The target is a HEAT repeat domain-containing protein from Clostridia.

Target sequence: MTEETKLKIMNELQQHGYAINNINDLFNISHKDRKLIPYLLELLDYLSDERDKEFVVRCLGVKGFTEAIPKLLTEFKSAKNNYYRWAIANSINIIHSMTIEKELIELSSSKKYGTGRQMLVLSLGEYKSDLSLNCLVSLLNDEEVRGHALQALGKCGNPEVLSYIEMYCNSENNWIKKVAINAAKKIKRKYL

Starting minibinder sequence: MEKEIRKLALMFVENPEELKEEMKEFKEKLEEKWEELSDDDKDELESGGYYDDLYNIFKRYLD

Predicted structure:
Amino acid sequence: MTEETKLKIMNELQQHGYAINNINDLFNISHKDRKLIPYLLELLDYLSDERDKEFVVRCLGVKGFTEAIPKLLTEFKSAKNNYYRWAIANSINIIHSMTIEKELIELSSSKKYGTGRQMLVLSLGEYKSDLSLNCLVSLLNDEEVRGHALQALGKCGNPEVLSYIEMYCNSENNWIKKVAINAAKKIKRKYL
Amino acid sequence: MEKEIRKLALMFVENPEELKEEMKEFKEKLEEKWEELSDDDKDELESGGYYDDLYNIFKRYLD
Repeated sequence: MTEETKLKIMNELQQHGYAINNINDLFNISHKDRKLIPYLLELLDYLSDERDKEFVVRCLGVKGFTEAIPKLLTEFKSAKNNYYRWAIANSINIIHSMTIEKELIELSSSKKYGTGRQMLVLSLGEYKSDLSLNCLVSLLNDEEVRGHALQALGKCGNPEVLSYIEMYCNSENNWIKKVAINAAKKIKRKYL
Repeated sequence: MEKEIRKLALMFVENPEELKEEMKEFKEKLEEKWEELSDDDKDELESGGYYDDLYNIFKRYLD
């Protein structure tokens, strides 16, 4: 980030009474800093460069920062840069909202978001519902998110999805093969 | 360990050019430590997206 952008961020937070001496103070942002959420969200409207906005989005990636979810979903849809879109999805996953299943299914199924969807696909594994499980099985047909769908199935799936996962245990893609084997192993250990 | 990985991701994204050598050193340490982790610890880090995040940062900023 430029020094100008660092000053914009620091001035915004200081205007709202946050004792911030330099940008490095944000590296330790945690659940204790929930009051920062509204001001970090305002910065997403104020900043124009998606590299700068990426830093702010990553600051919002704190478990339980559910207040940020509506804005992050909007930013995900409007993002132009794939690194920025991926970082938004990652922060949504870390926040771990359990109330946005339909939105996650819709965005995960939209191929126009490319690999930027990967962390949304992963987050579906936390729902452990028939709806999310069926979505994840369908996403195995999408090579851009296949590995993340396998990981999510391993986390949330019941033994009924083992046959779908096992189709990839002999994949020519070494990473897909490893992920599929681990996912099947995880289901067999926990649910059988 | 998730908090430390997230802190490093923020540090590297904020100032990637000045921190290139630190990124290289941490990447090597992470690769050594990864082989020592249990399957459950590996699963937790992969499921939270923290490991993917650091490796995408390394790929983006390191040759």

The structures and binding effects described here, however plausible, are computed predictions rather than measurements.

## Candidate 1

V13H, in helix 1, gives a better predicted binder than the starting design. Valine rests against target Glu54 and Arg58. Histidine keeps the Glu54 contact, reaches Phe55, and hydrogen-bonds with Arg58 and Arg51, suggesting that a polar ring suits this partly charged, partly aromatic patch.

Elsewhere, the backbone of binder Gly49 gains a hydrogen bond to target Asn90, and binder Asp53 and Ile57 settle against Arg58. Binder Arg6 loses its hydrogen bonds to the target backbone at Arg58, Cys59 and Gly61. This candidate becomes the current lead.

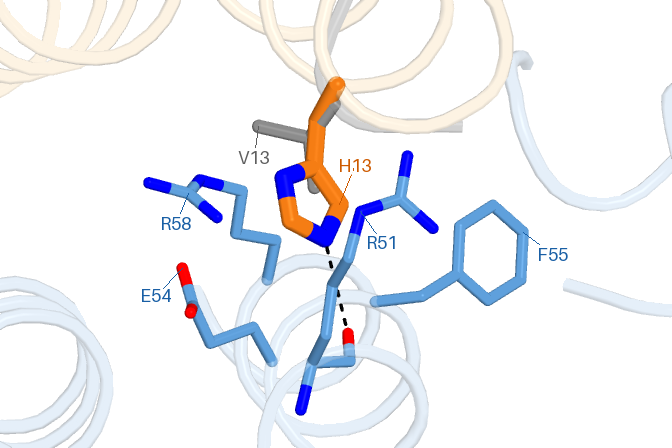
V13H, with the old side chain in gray, the new one in orange, and target Arg51, Glu54, Phe55 and Arg58 in blue. Dashes in these pictures mark polar contacts in a single prediction; only those that persist from model to model count as bonds in the text.

## Candidate 2

With S47T, in helix 3, the modelled interaction gets much weaker. Ser47 lies against target Lys155, whereas the threonine variant cannot be placed reliably on the target. A branched side chain may crowd this site or suit the helix less well. The lead keeps serine.

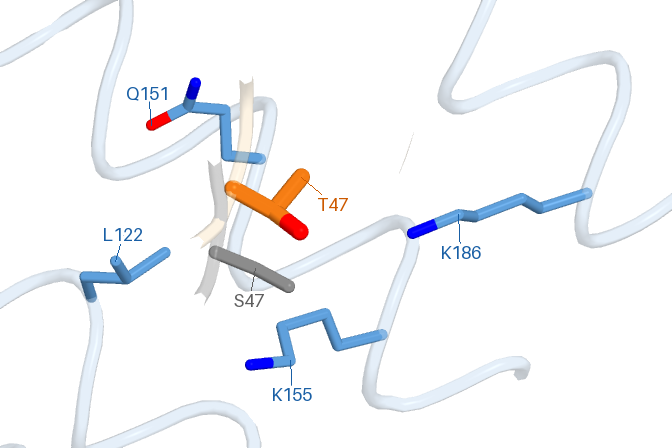
S47T beside target Leu122, Gln151, Lys155 and Lys186.

## Candidate 3

R60W, in helix 4, makes a far poorer predicted binder. Arg60 forms a salt bridge with target Glu54 and contacts Tyr83, although it sits near the like charges of Arg51 and Arg58. The variant has no dependable binding mode, plausibly because bulky, neutral tryptophan cannot replace the salt bridge. The mutation is dropped.

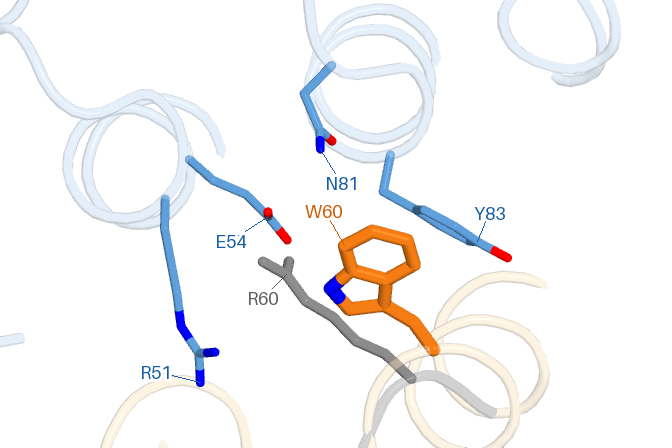
R60W with target Arg51, Glu54, Asn81 and Tyr83.

## Candidate 4

K7R/M11Y/E46A/D53L greatly weakens the modelled interaction. In the current lead, Lys7 and Met11 of helix 1 touch target Phe27, and Lys7 hydrogen-bonds to Asn28. Binder Glu46 in helix 3 only grazes target Leu122 and Gln151, while binder Asp53 in helix 4 forms a salt bridge with Arg58.

Leucine cannot supply that charge pair, but the variant's placement is uncertain and no single mutation can be blamed. None is retained.

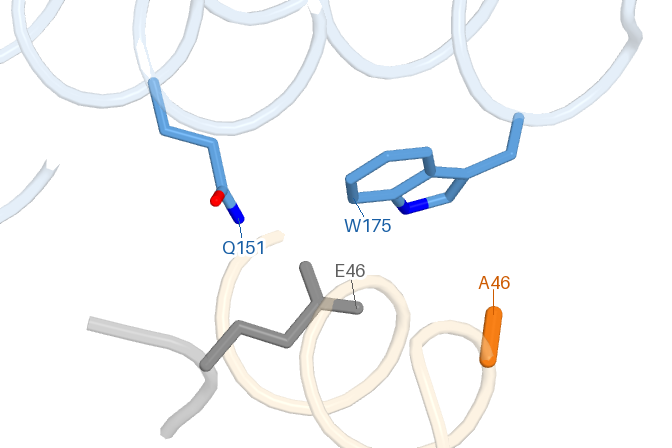
E46A near target Gln151 and Trp175, with the variant superimposed on the lead's pose.

## Candidate 5

R60A yields a much poorer predicted binder and is set aside. Alanine still touches target Tyr83, and binder Arg6 regains hydrogen bonds to the backbone of target Arg58, Cys59 and Gly61, but the salt bridge to Glu54 is gone. Together with R60W, this suggests that the charge pair is worth more than relief from the nearby positive charges.

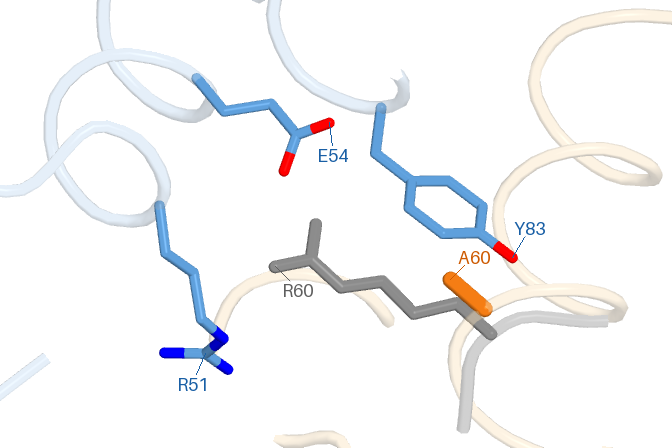
R60A with target Arg51, Glu54 and Tyr83.

## Candidate 6

After R6S, in helix 1, the modelled interaction is far weaker. In the current lead, Arg6 lies against target Ile29 and hydrogen-bonds to its backbone. Serine is probably too short to span that distance, although no reliable complex emerges to confirm this. Arginine stays.

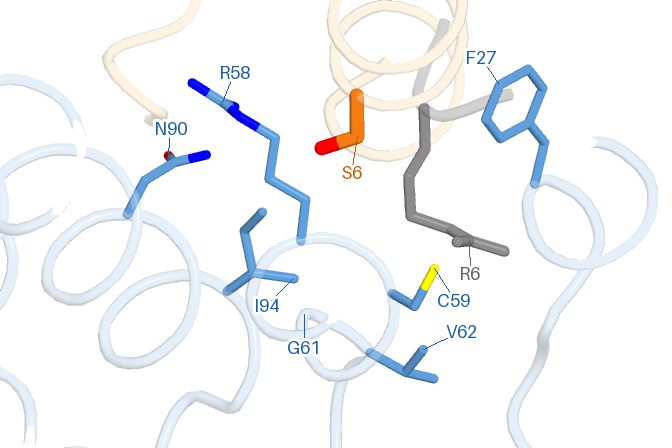
R6S among target residues including Phe27, Arg58, Cys59 and Gly61.

## Candidate 7

K7M/L10E/H13T/Y50L is a much poorer predicted binder, and the lead is unchanged. Binder Leu10 in helix 1 normally nestles against target Phe27, Phe55 and Arg58, and binder Tyr50 in helix 4 meets Ile94. The new contacts are unresolved. Possible costs include putting a charge against aromatic rings, removing the hydrogen bond from binder Lys7 to target Asn28, and losing the reach of binder His13.

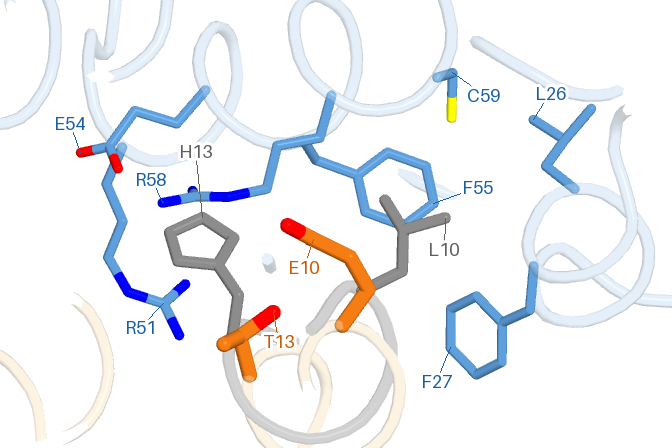
L10E/H13T overlaid on the lead's pose, near target Phe27, Arg51, Glu54, Phe55 and Arg58.

## Candidate 8

R6E/M11I/D43I/G49D leaves the modelled interaction much weaker and is not carried forward. In the lead, Arg6 contacts target Ile29, Met11 contacts Phe27, and Asp43 in helix 3 just brushes Asn182 and Lys186. Binder Gly49, in a loop, hydrogen-bonds through its backbone to Asn90.

The variant finds no well-defined position. Charge reversal at position 6 or loss of glycine's flexibility could contribute, but the effects cannot be separated.

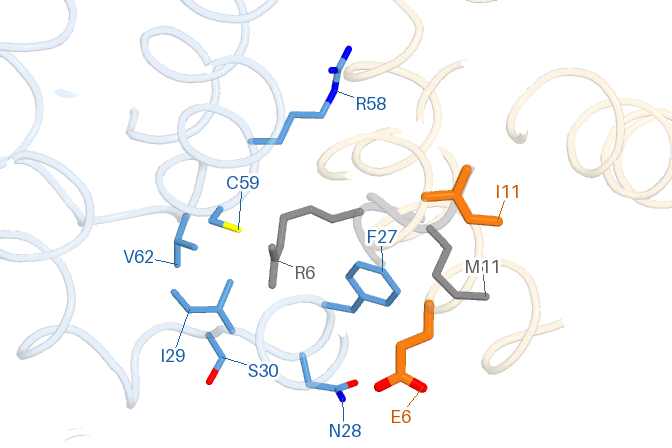
R6E/M11I superimposed on the lead's pose, beside target Phe27, Asn28, Ile29 and Arg58.

## Candidate 9

With M11K/E14L/D52P/N56H, the modelled interaction gets stronger. In helix 1, Lys11 preserves methionine's contact with target Phe27. Leu14 gives up glutamate's salt bridge to target Lys6 but lies against Met1, Lys6, Ile23, Phe27 and Phe55, a largely nonpolar surface that plausibly suits leucine. Its Ile23 and Phe55 contacts and a backbone hydrogen bond with Met1 are gains over the lead, although Glu14 makes them in the starting design.

In helix 4, Pro52 keeps aspartate's contacts with target Trp86 and Met119, while His56 adds Tyr83 to asparagine's contact with Trp86. Binder Arg6 recovers hydrogen bonds to the backbone of Arg58 and Cys59, and binder His13 trades a hydrogen bond from its own backbone to Arg51 for packing against that residue.

Better nonpolar and aromatic contact may explain the gain, but no mutation is tested alone. All four enter the current lead, alongside V13H.

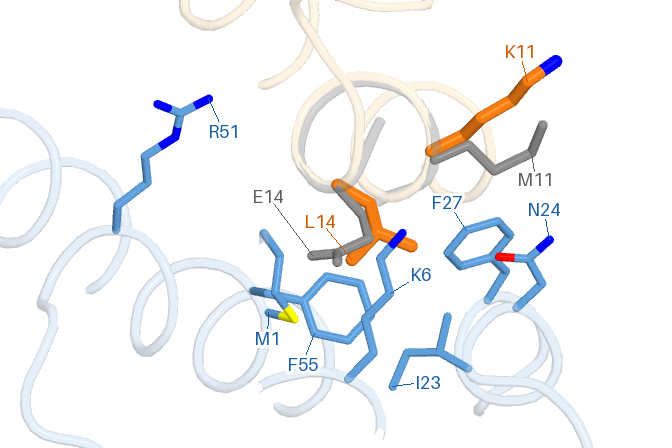
M11K/E14L with target residues including Met1, Lys6, Ile23, Phe27 and Phe55.

## Candidate 10

A9S, in helix 1, produces a far poorer predicted binder than the new lead. Ala9 has no consistent contact with the target, and the variant's position is uncertain, so contacts do not explain the result. Serine may disturb the helix or the binder's own packing. Alanine is kept.

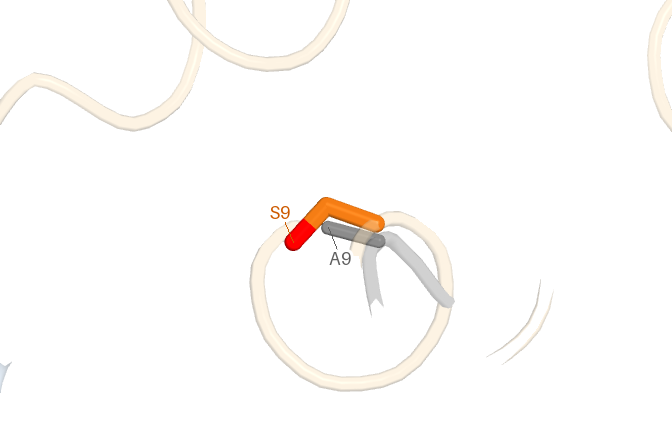
A9S, with no target residue near enough to be drawn.

## Candidate 11

L10E, now on its own, sharply weakens the modelled interaction and is discarded. Leucine sits against target Phe27, Phe55 and Arg58, whereas glutamate yields no trustworthy arrangement. Burying a carboxylate beside the aromatic rings probably costs more than pairing with Arg58 could repay.

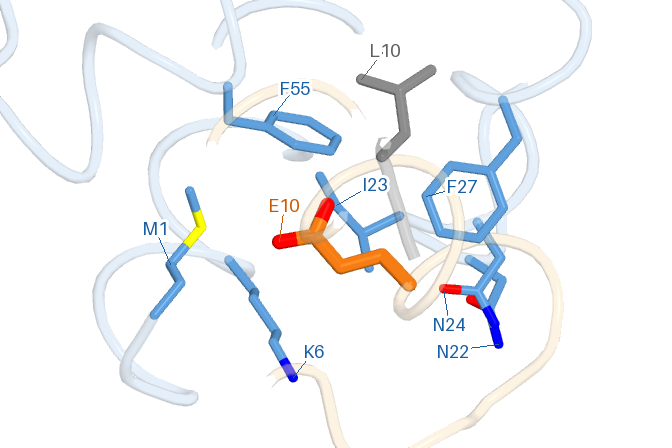
L10E overlaid on the lead's pose, near target Met1, Lys6, Ile23, Phe27 and Phe55.

## Candidate 12

The R6Y variant is a much poorer predicted binder. In the current lead, Arg6 hydrogen-bonds to the target backbone at Phe27, Arg58, Cys59 and Gly61, and tyrosine keeps only the Arg58 bond. Binder Leu10 and His13 also lose packing against target Phe55 and Arg51, respectively, and binder Ser47 loses its hydrogen bond to Lys155.

Arginine is retained. Its long reach and multiple hydrogen-bond donors appear to be a combination that tyrosine, serine and glutamate cannot match.

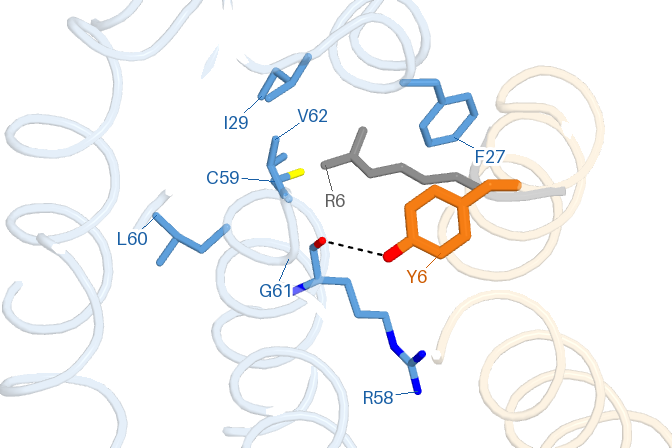
R6Y among target Phe27, Ile29, Arg58, Cys59 and Gly61.

## Candidate 13

K11Y makes the modelled interaction far weaker, so lysine remains. Both lysine and the original methionine lie against target Phe27, but the tyrosine variant cannot be positioned with confidence. A flexible, unbranched chain may fit here better than a rigid ring.

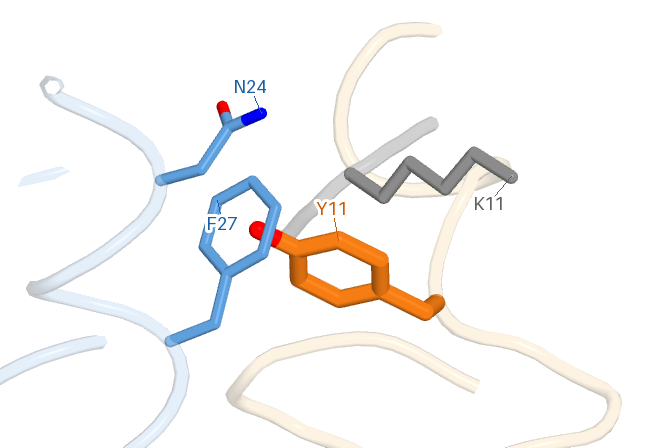
K11Y superimposed on the lead's pose, beside target Asn24 and Phe27.

## Candidate 14

Y61N, in helix 4, gives a much poorer predicted binder. Tyr61 both hydrogen-bonds to target Arg51 and rests against it, while asparagine makes no lasting contact, probably because it is too short. Binder Lys7 and Ser47 also lose hydrogen bonds to target Asn28 and Asn93, respectively, and binder His13 loses its packing against Arg51. The lead keeps tyrosine.

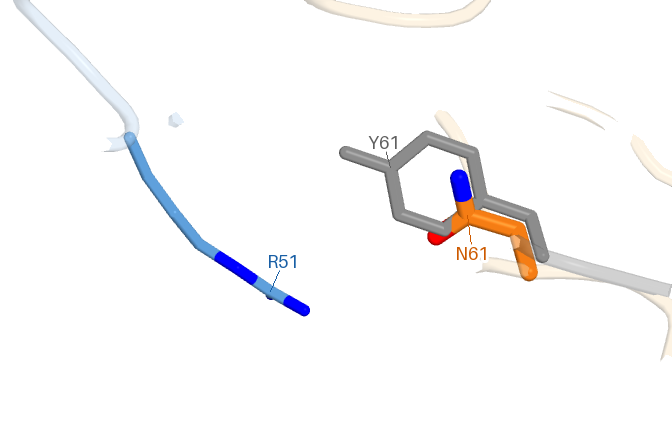
Y61N beside target Arg51.

## Candidate 15

With L10Y/K11E/H13Q/S47P, the modelled interaction becomes much weaker, and the mutations are not adopted. The helix 1 changes replace residues that cover target Phe27, Arg51, Glu54, Phe55 and Arg58. Proline cannot reproduce the side-chain hydrogen bond from binder Ser47 to target Lys155 and may distort helix 3. With several changes and no reliable structure of the complex, the cause remains open.

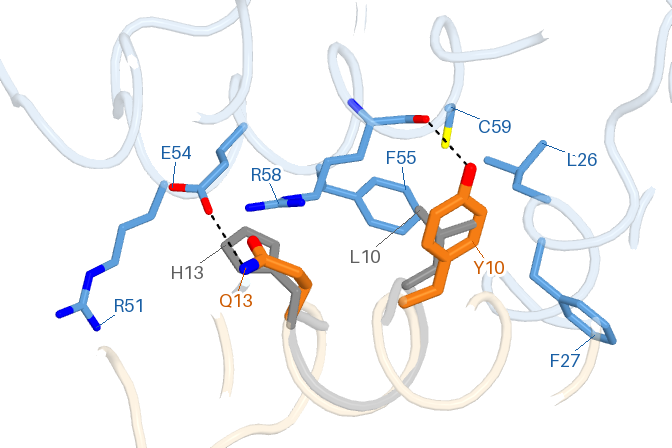
L10Y/H13Q with target Phe27, Arg51, Glu54, Phe55 and Arg58.

## Final design and target preferences

The best design overall is candidate 9, which carries M11K/V13H/E14L/D52P/N56H. It is a far better predicted binder than the starting design, and its interface is modelled with confidence.

Final sequence: MEKEIRKLALKFHLNPEELKEEMKEFKEKLEEKWEELSDDDKDELESGGYYPDLYHIFKRYLD

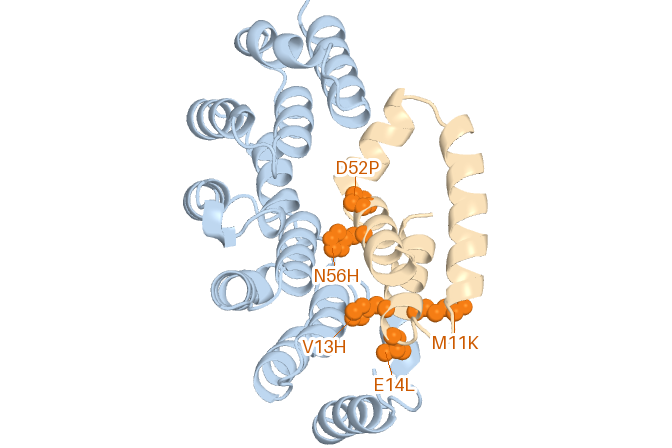
The final complex, with the target in pale blue, the binder in pale orange, and side chains that differ from the start as orange spheres.

In helix 1, the predictions favor nonpolar side chains, Leu10 and Leu14, over target Phe27 and Phe55, with a flexible chain at position 11. Around them, they favor Arg6 for hydrogen bonds to the target backbone and His13 for the patch formed by target Arg51, Glu54 and Arg58. Only V13H is shown to help on its own; the other retained mutations are supported as a group.

In helix 4, the favored design pairs binder Arg60 with target Glu54 and binder Asp53 with target Arg58. It also sets Tyr61 against target Arg51, and the rings of Pro52 and His56 against target Trp86. In helix 3, it keeps a small, polar Ser47 beside target Lys155, while binder Asp40 and Asp43 pair with target Arg189 and Lys186.

The predictions disfavor replacing binder Arg6 or Arg60, placing a negative charge at position 10 or tyrosine at 11, and shortening Tyr61. Even the modest changes A9S and S47T carry a large predicted cost.